# Minibinder edits against an Oceanospirillaceae phosphatase

The target was a phosphatase from Oceanospirillaceae, or possibly one domain of it.

Target sequence: MQDRPHRKHAQKIVQNFRSDLDKGLADAIGDYHFGSLEVLIESALNTVVMTAMNDTVNDIEQLLKQAKQRAKG

Starting binder: MSKKEIAEYALKYAKKAKSKAEEIFEKKDFSPKTKAATTSSLDEIISQLESILDKLDDEEEEEEDEEEEEEEKDKIIKLLLHAVAIAAIIQIQ

Predicted complex (target, then binder):
């Protein structure tokens, strides 16, 4: 089985998003957060592929749960 | 960028992520459960960003220490990035 088969896909997604942003916002986000986004997307892609019988809803709900937890600090 | 400017742009792009997900729902078949979860999650992120902006509009500019301000910016950025991740997952399906 491939190791990290979605890495390039996640990188492409993040690069497309990064290119859409105003330069000031992209600079404020910074490489660390863009890297974290790549890992998050890659992890979500791995979950969908590895658990093809699982509902996409669980992945979306887990991302929202993480966003709520991080926003509260 | 100021905390308020970051929140304004974050809200703008979170709404774009929701619009992108809705556009994809018109082009691909998703279960009603997936569409509802996606919409609910994106709406909640947008609501949190709107709440942050409302609070920033109600406050006069007060100096906070640099660490506290950077933490607040970080929270806003994480909200935006989670909205983007949701839309990306929908696009990939």
């Amino acid at each position: 089985m491939q190791d990290r088969p979605h890495r390039k896909h996640a990188q492409k997604i993040v690069q497309n998003f990064r290119s859409d942003l105003d330069k000031g916002l992209a600079d404020a986000i910074g490489d660390y957060h863009f890297g974290s986004l790549e890992v998050l997307i890659e992890s979500a892609l791995n979950t969908v592929v590895m658990t093809a019988m699982n509902d996409t809803v669980n992945d979306i709900e887990q991302l929202l749960k993480q966003a709520k937890q991080r926003a509260k600090g | 960028m100021s905390k308020k400017e970051i929140a304004e742009y974050a809200l703008k792009y979170a709404k774009k992520a929701k619009s992108k997900a809705e556009e994809i729902f018109e082009k691909k078949d998703f279960s009603p459960k997936t569409k509802a979860a996606t919409t609910s999650s994106l709406d909640e992120i947008i609501s949190q960003l709107e709440s942050i902006l409302d609070k920033l509009d109600d406050e006069e500019e007060e100096e906070e220490d640099e660490e506290e301000e950077e933490e607040e910016k970080d929270k806003i950025i994480k909200l935006l990035l989670h909205a983007v991740a949701i839309a990306a997952i929908i696009q990939i399906q």

All structures and changes in binding described here were computed, not measured.

Design 1. Predicted affinity with S41M, L79Q and I89V: no departure from the reference, which was the starting binder. The pose shifted. In binder helix 2, M41 lay against target V57 where serine had met L64, and E44 lost its salt bridge to target K68. In helix 3, Q79 gave up leucine's packing on target A67 and A71, while V89 only grazed target A44, V48 and T56. These losses did not explain the unchanged outcome, and the edits were dropped.

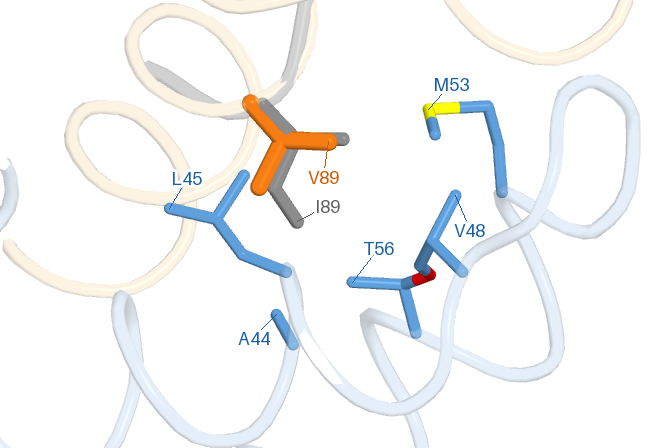
I89V near target A44, L45, V48 and T56, with the old binder laid onto the new pose (old side chain gray, new one orange, target residues blue). Only one of the repeated predictions is pictured each time, with dashes for its possible hydrogen bonds; the description keeps to bonds found in a majority of the models.

Design 2. The Y9F variant was predicted to bind more strongly than the reference. Y9, in binder helix 1, had hydrogen-bonded to target D22 and packed against D22 and L25. Lacking the hydroxyl, F9 settled against target L21 and L25, a nonpolar pair suited to its ring. The pose shifted as well: binder I6 moved from target A28 to L25, binder Y13 left D20 and L21 for F17, and binder I89 reached L45. The gain may have come from this wider repacking. The variant became the reference.

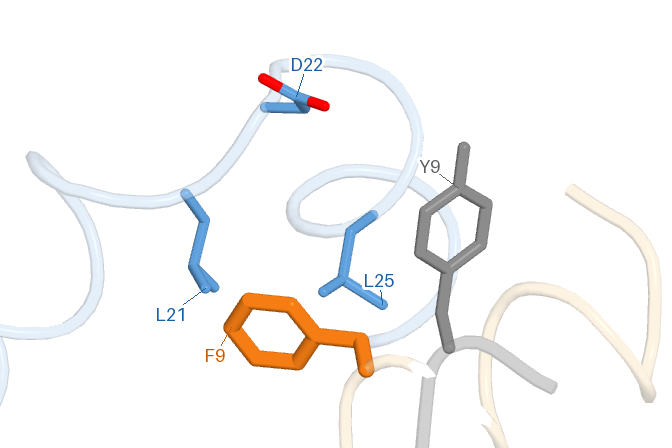
Y9F beside target L21, D22 and L25.

Design 3. Given K33R, I86P and I92T, the binder was expected to bind the target better. K33, in helix 2, had only brushed target D55 and N58, and R33 made no lasting contact. Position 86, in helix 3, had none before or after the edit. Near the end of that helix, the smaller, more polar T92 kept isoleucine's contact with target H9 but lost I13. The contacts offered no explanation, and no edit could be credited alone. All three entered the reference.

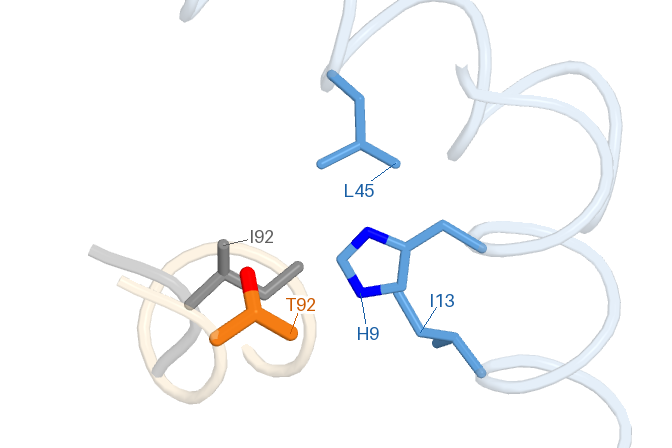
I92T with target H9, I13 and L45.

Design 4. What Q48D did to predicted binding, relative to the reference, was essentially nothing. Neither side chain at this position in binder helix 2 touched the target consistently, which probably explains why an added negative charge mattered so little. Q48 was kept.

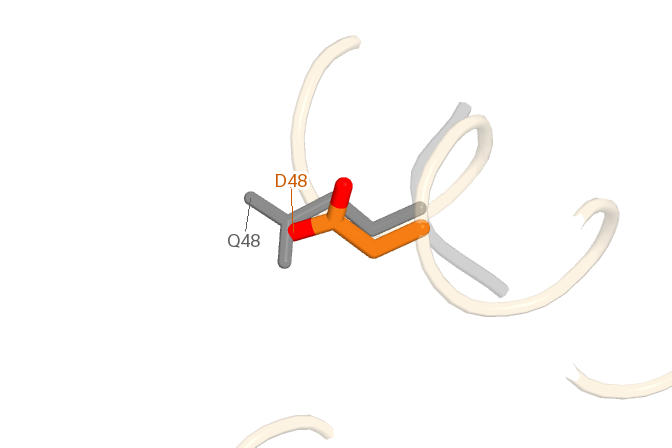
Q48D, with no target residue close enough to be drawn.

Design 5. Predicted affinity with D74V, A85L and I89M: a large decline from the reference. No reliable pose emerged, so the new contacts were unknown. All three positions lay in binder helix 3, where D74 had hydrogen-bonded to target H33, A85 had packed against target L40, and I89 against target A44 and L45. Valine could not make that side-chain hydrogen bond, and the longer leucine and methionine may have crowded the interface. The effects could not be separated, and the edits were discarded.

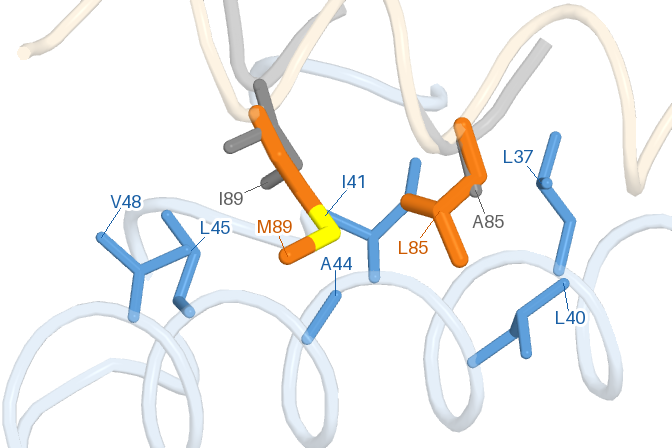
I89M and A85L laid onto the earlier design's pose, near target L37, L40, I41, A44, L45 and V48.

Design 6. The E72S variant was predicted to bind about as strongly as the reference. Position 72, in binder helix 3, made no stable target contact as either glutamate or serine, so its charge presumably contributed little to the interface. The edit was not carried forward.

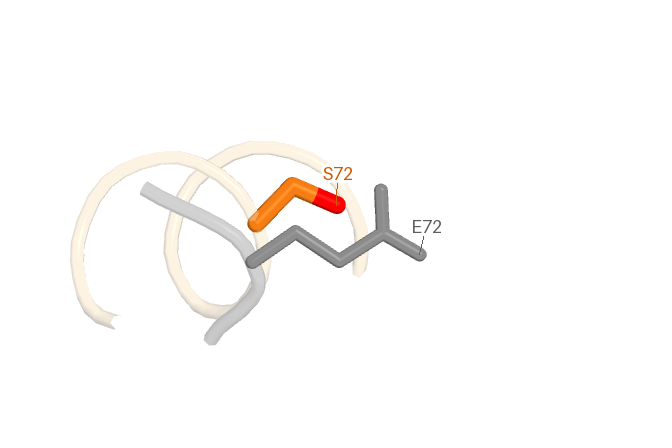
E72S, with no target residue in drawing range.

Design 7. Given Y13Q, the binder was expected to bind the target far worse. Y13, in binder helix 1, had packed against target F17, one aromatic ring on another. Glutamine is polar and has no comparable nonpolar face, and the variant could not be placed on the target with confidence. As this was the only edit, it suggested that the tyrosine helped anchor the interface, although the ring might also have supported the binder's own fold. Y13 stayed.

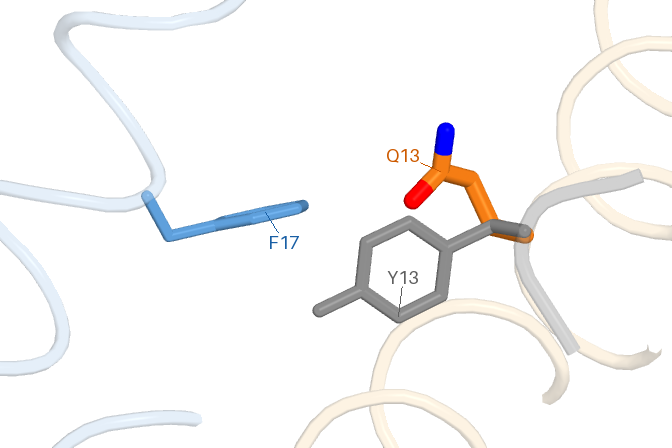
Y13Q next to target F17.

Design 8. What A85L did to predicted binding, on its own, was reduce it. In binder helix 3, leucine kept alanine's contact with target L40 and added I41. Binder L80 also gained contact with target F17, and binder A88 with target I13. The extra contacts did not account for a decline; one possibility was that leucine was too bulky where the helices approached closely. The loss was milder than in design 5, so A85L alone did not explain that result. Alanine was retained.

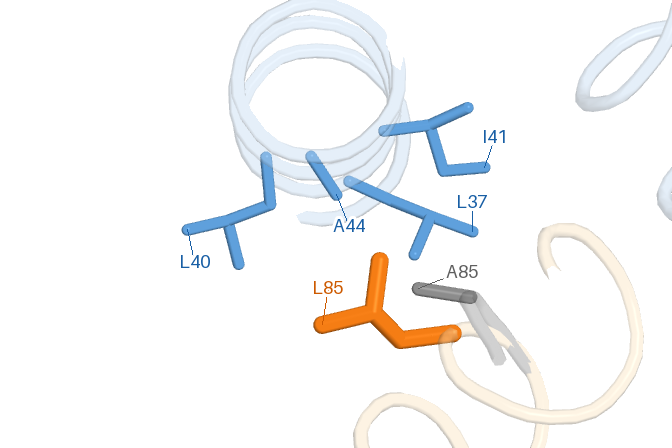
A85L among target L37, L40, I41 and A44.

Design 9. Predicted affinity with I89K: a steep decline from the reference. In binder helix 3, I89 had rested against target A44 and L45, whereas K89 touched A44 and V48. New contacts from binder A88 to target I13 and from binder T92 to target L45 did not compensate. The likely cost was placing a charged side chain on a nonpolar patch, with no salt bridge to offset the loss of surrounding water. The edit was rejected.

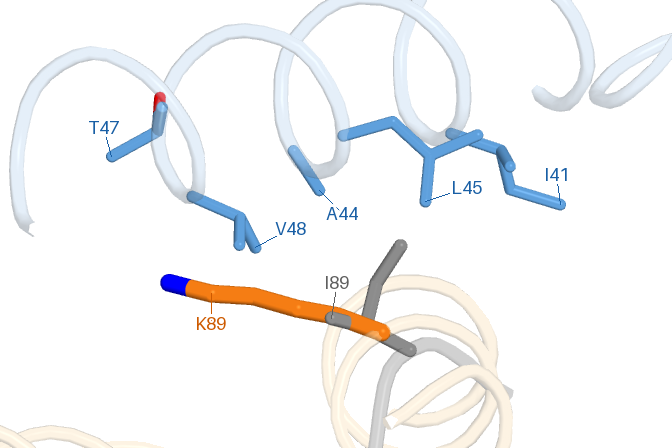
I89K with target I41, A44, L45, T47 and V48.

Design 10. The variant with F9Y, D74E and I89V was predicted to bind more strongly than the reference. The restored Y9 packed against target L21 and L25 as phenylalanine had, without regaining its original bond to D22, so either ring appeared to fit this pose. E74, longer than aspartate, kept the hydrogen bond to target H33 and also packed against it. V89 added target V48 to A44 and L45. Binder A85 gained target I41 and binder Q93 gained target V48, while binder T92 lost target H9.

A closer fit along helix 3 was a plausible reason, but no edit was isolated, and I89V had also been part of the neutral design 1. This variant became the reference.

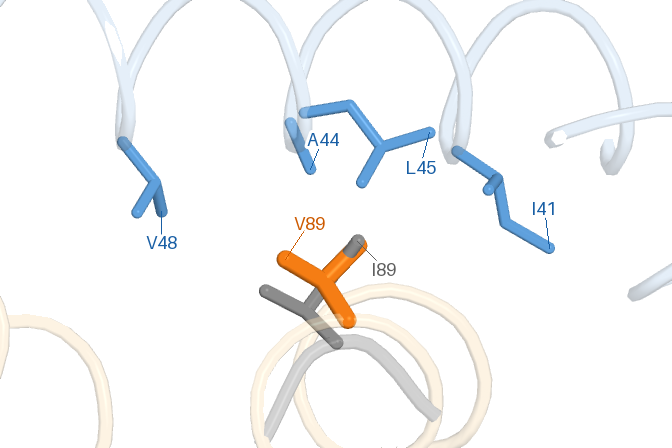
I89V among target I41, A44, L45 and V48.

Design 11. Given I6L, Y9H and A85G, the binder was expected to bind the target much worse. In helix 1, L6 only skimmed target L25, where isoleucine had packed, and the smaller, more polar H9 kept target L25 but lost L21. In helix 3, G85 lost alanine's packing on target L40 and I41, leaving faint contact with L37 and I41. Binder Y13 moved from target F17 to L21 and L25, binder V84 lost target L37, and binder T92 regained target H9. Thinner nonpolar packing, perhaps with glycine loosening the helix, could explain the decline. None of the edits was kept.

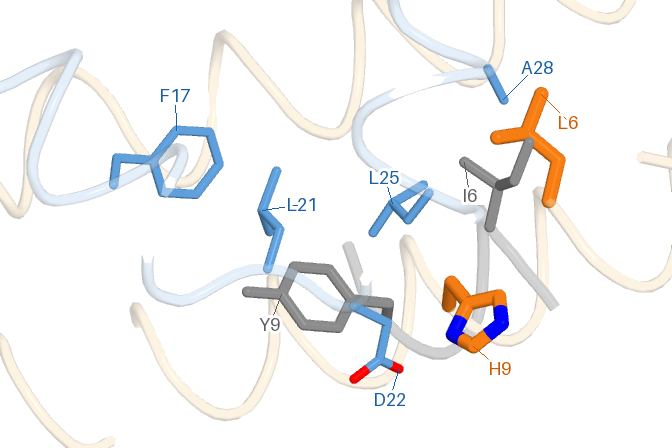
Y9H and I6L near target F17, L21, D22, L25 and A28.

Design 12. What Y13N, E74F and L81F did to predicted binding was reduce it sharply. The variant had no dependable pose. Asparagine removed the ring that had met target F17, echoing design 7. F74 could not hydrogen-bond to target H33, and F81 put a larger, rigid group where leucine in binder helix 3 had fitted against target H33 and L37. Any of these could have contributed, and the reference was unchanged.

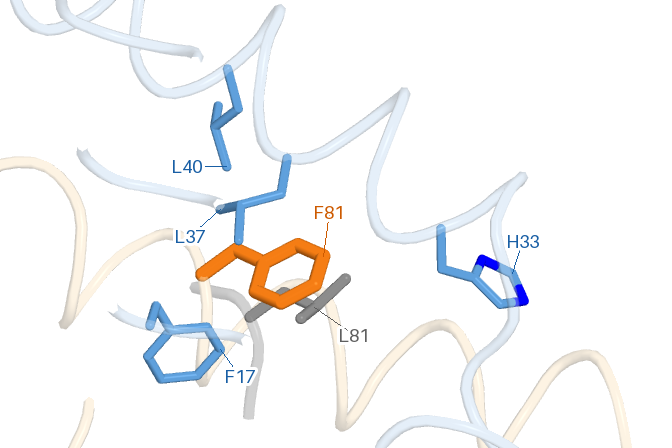
L81F with target F17, H33, L37 and L40.

Design 13. Predicted affinity with M1V: no appreciable departure from the reference. At the binder's N-terminus, methionine had packed against target G24 and L25, and valine packed against G24 and A28. Trading one nonpolar contact for another at a probably flexible chain end seemed to matter little. M1 remained.

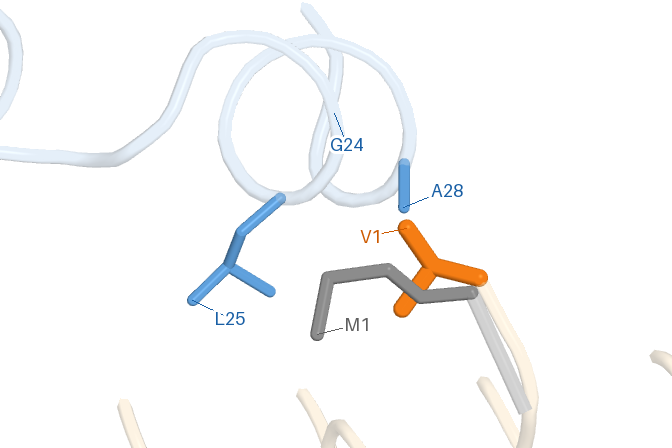
M1V beside target G24, L25 and A28.

Design 14. The variant with Y13R, E74K and T92P was predicted to bind far less strongly than the reference. Its placement on the target was uncertain. Arginine replaced the aromatic partner of target F17 with a charged group, and lysine reversed the charge that had faced target H33. Proline may have distorted the end of binder helix 3, where T92 had been touching target I13. The decline could not be assigned to one edit, and all were dropped.

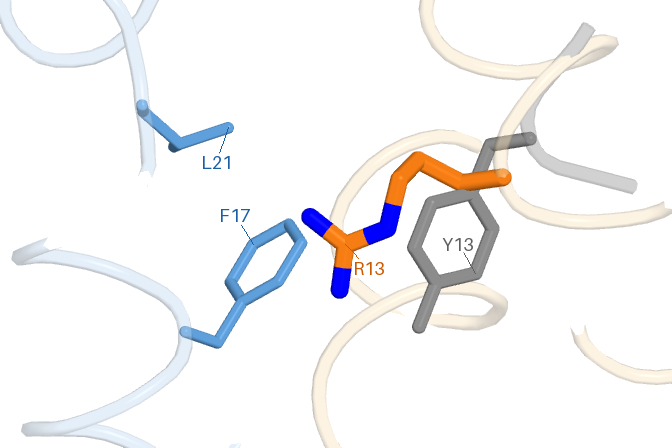
Y13R laid onto the earlier design's pose, near target F17 and L21.

Design 15. Given E74Y, L81I and A85P, the binder was expected to bind the target far worse. No trustworthy pose was obtained. Tyrosine removed the carboxylate that had bonded to target H33, and isoleucine moved the side-chain branch closer to the backbone at the contact with target H33 and L37. Proline, lacking a backbone NH, may have bent binder helix 3 where A85 had met target L40 and I41. The reference already held P86, but that position had no steady target contact. The edits were not adopted.

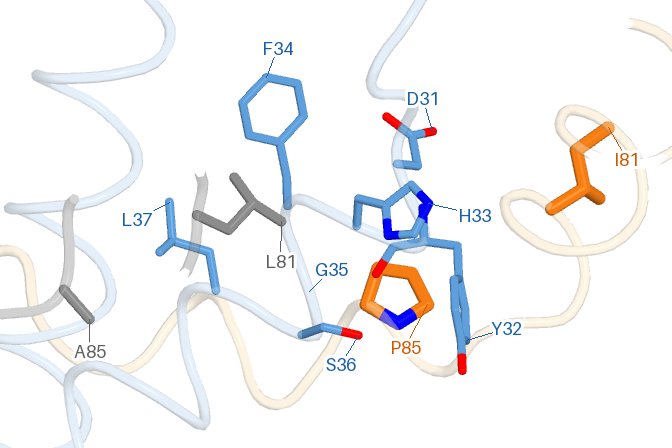
L81I and A85P laid onto the earlier design's pose, with the target stretch from D31 to L37.

Design 16. What I6P, I77L and H82K did to predicted binding was greatly reduce it. The pose was too uncertain to give new contacts. Proline may have disturbed binder helix 1, where I6 had packed against target L25. In helix 3, leucine changed the shape that I77 had presented to target I29 and H33, and lysine added charge where H82 had lightly touched target L40. Their separate effects were unknown, and the reference stood.

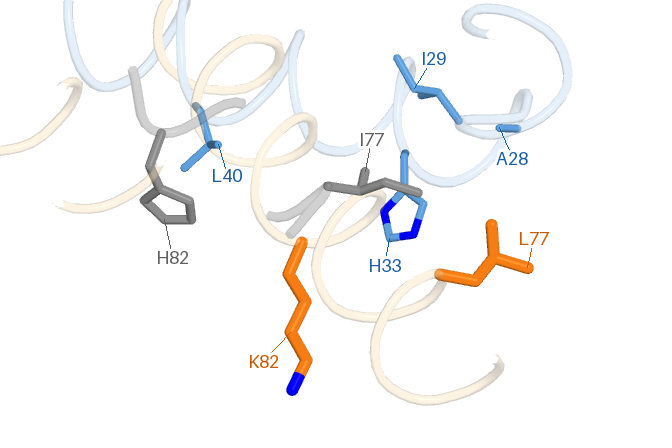
I77L and H82K laid onto the earlier design's pose, near target A28, I29, H33 and L40.

Design 17. Predicted affinity with I77Q, A88V and V89L: a large decline from the reference. This variant also lacked a reliable pose. Glutamine put a polar group where binder I77 had packed against target I29 and H33. The other edits added bulk to helix 3, at A88, which had grazed target I13, and at V89, which had fitted against target A44, L45 and V48. Lost nonpolar packing and crowding were both plausible causes. The edits were discarded.

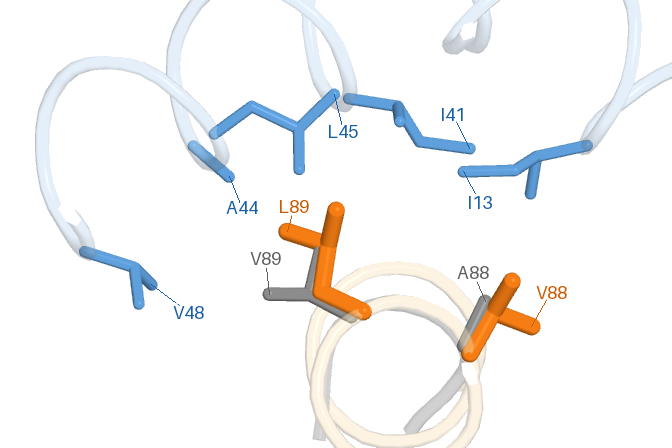
V89L and A88V with target I13, I41, A44, L45 and V48.

The best overall was design 10, which had a confidently modelled interface and was predicted to bind far better than the starting binder. It differed from the start by K33R, D74E, I86P, I89V and I92T, position 9 having returned to tyrosine.

Final binder: MSKKEIAEYALKYAKKAKSKAEEIFEKKDFSPRTKAATTSSLDEIISQLESILDKLDDEEEEEEDEEEEEEEKEKIIKLLLHAVAPAAVIQTQ

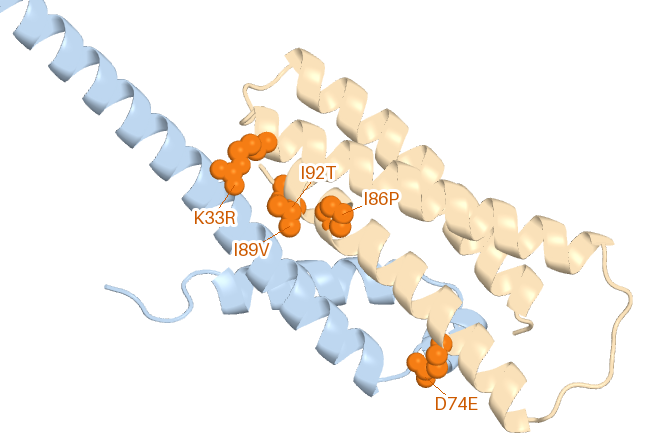
The whole final complex, with the target pale blue, the binder pale orange and the side chains that differ from the start as orange spheres.

Against this target, the predictions favored a largely nonpolar face formed by binder helices 1 and 3. In helix 1, that meant tyrosine at 13 against target F17, tyrosine or phenylalanine at 9 against target L21 and L25, and I6 against target L25. In helix 3, binder I77, L81 and V84 covered target I29, H33, L37 and F17. Alanine was preferred at 85, facing target L40 and I41, and valine or isoleucine at 89, facing the target patch of A44, L45 and V48. An acidic residue at 74 hydrogen-bonded to target H33. At the edges, binder S31 bonded to target D55, binder T92 met target I13, and binder Q93 met target V48. The edits tried at binder positions 1, 48 and 72 made little difference.

The clearest things to avoid, each predicted from a single edit, were trading the ring at 13 for a polar amide, putting a positive charge at 89 and, less severely, enlarging 85 to leucine. Removing the acid at 74, replacing I6, I77 or L81, and putting proline at a helical contact position were also disfavored, but were seen only in combination with other edits.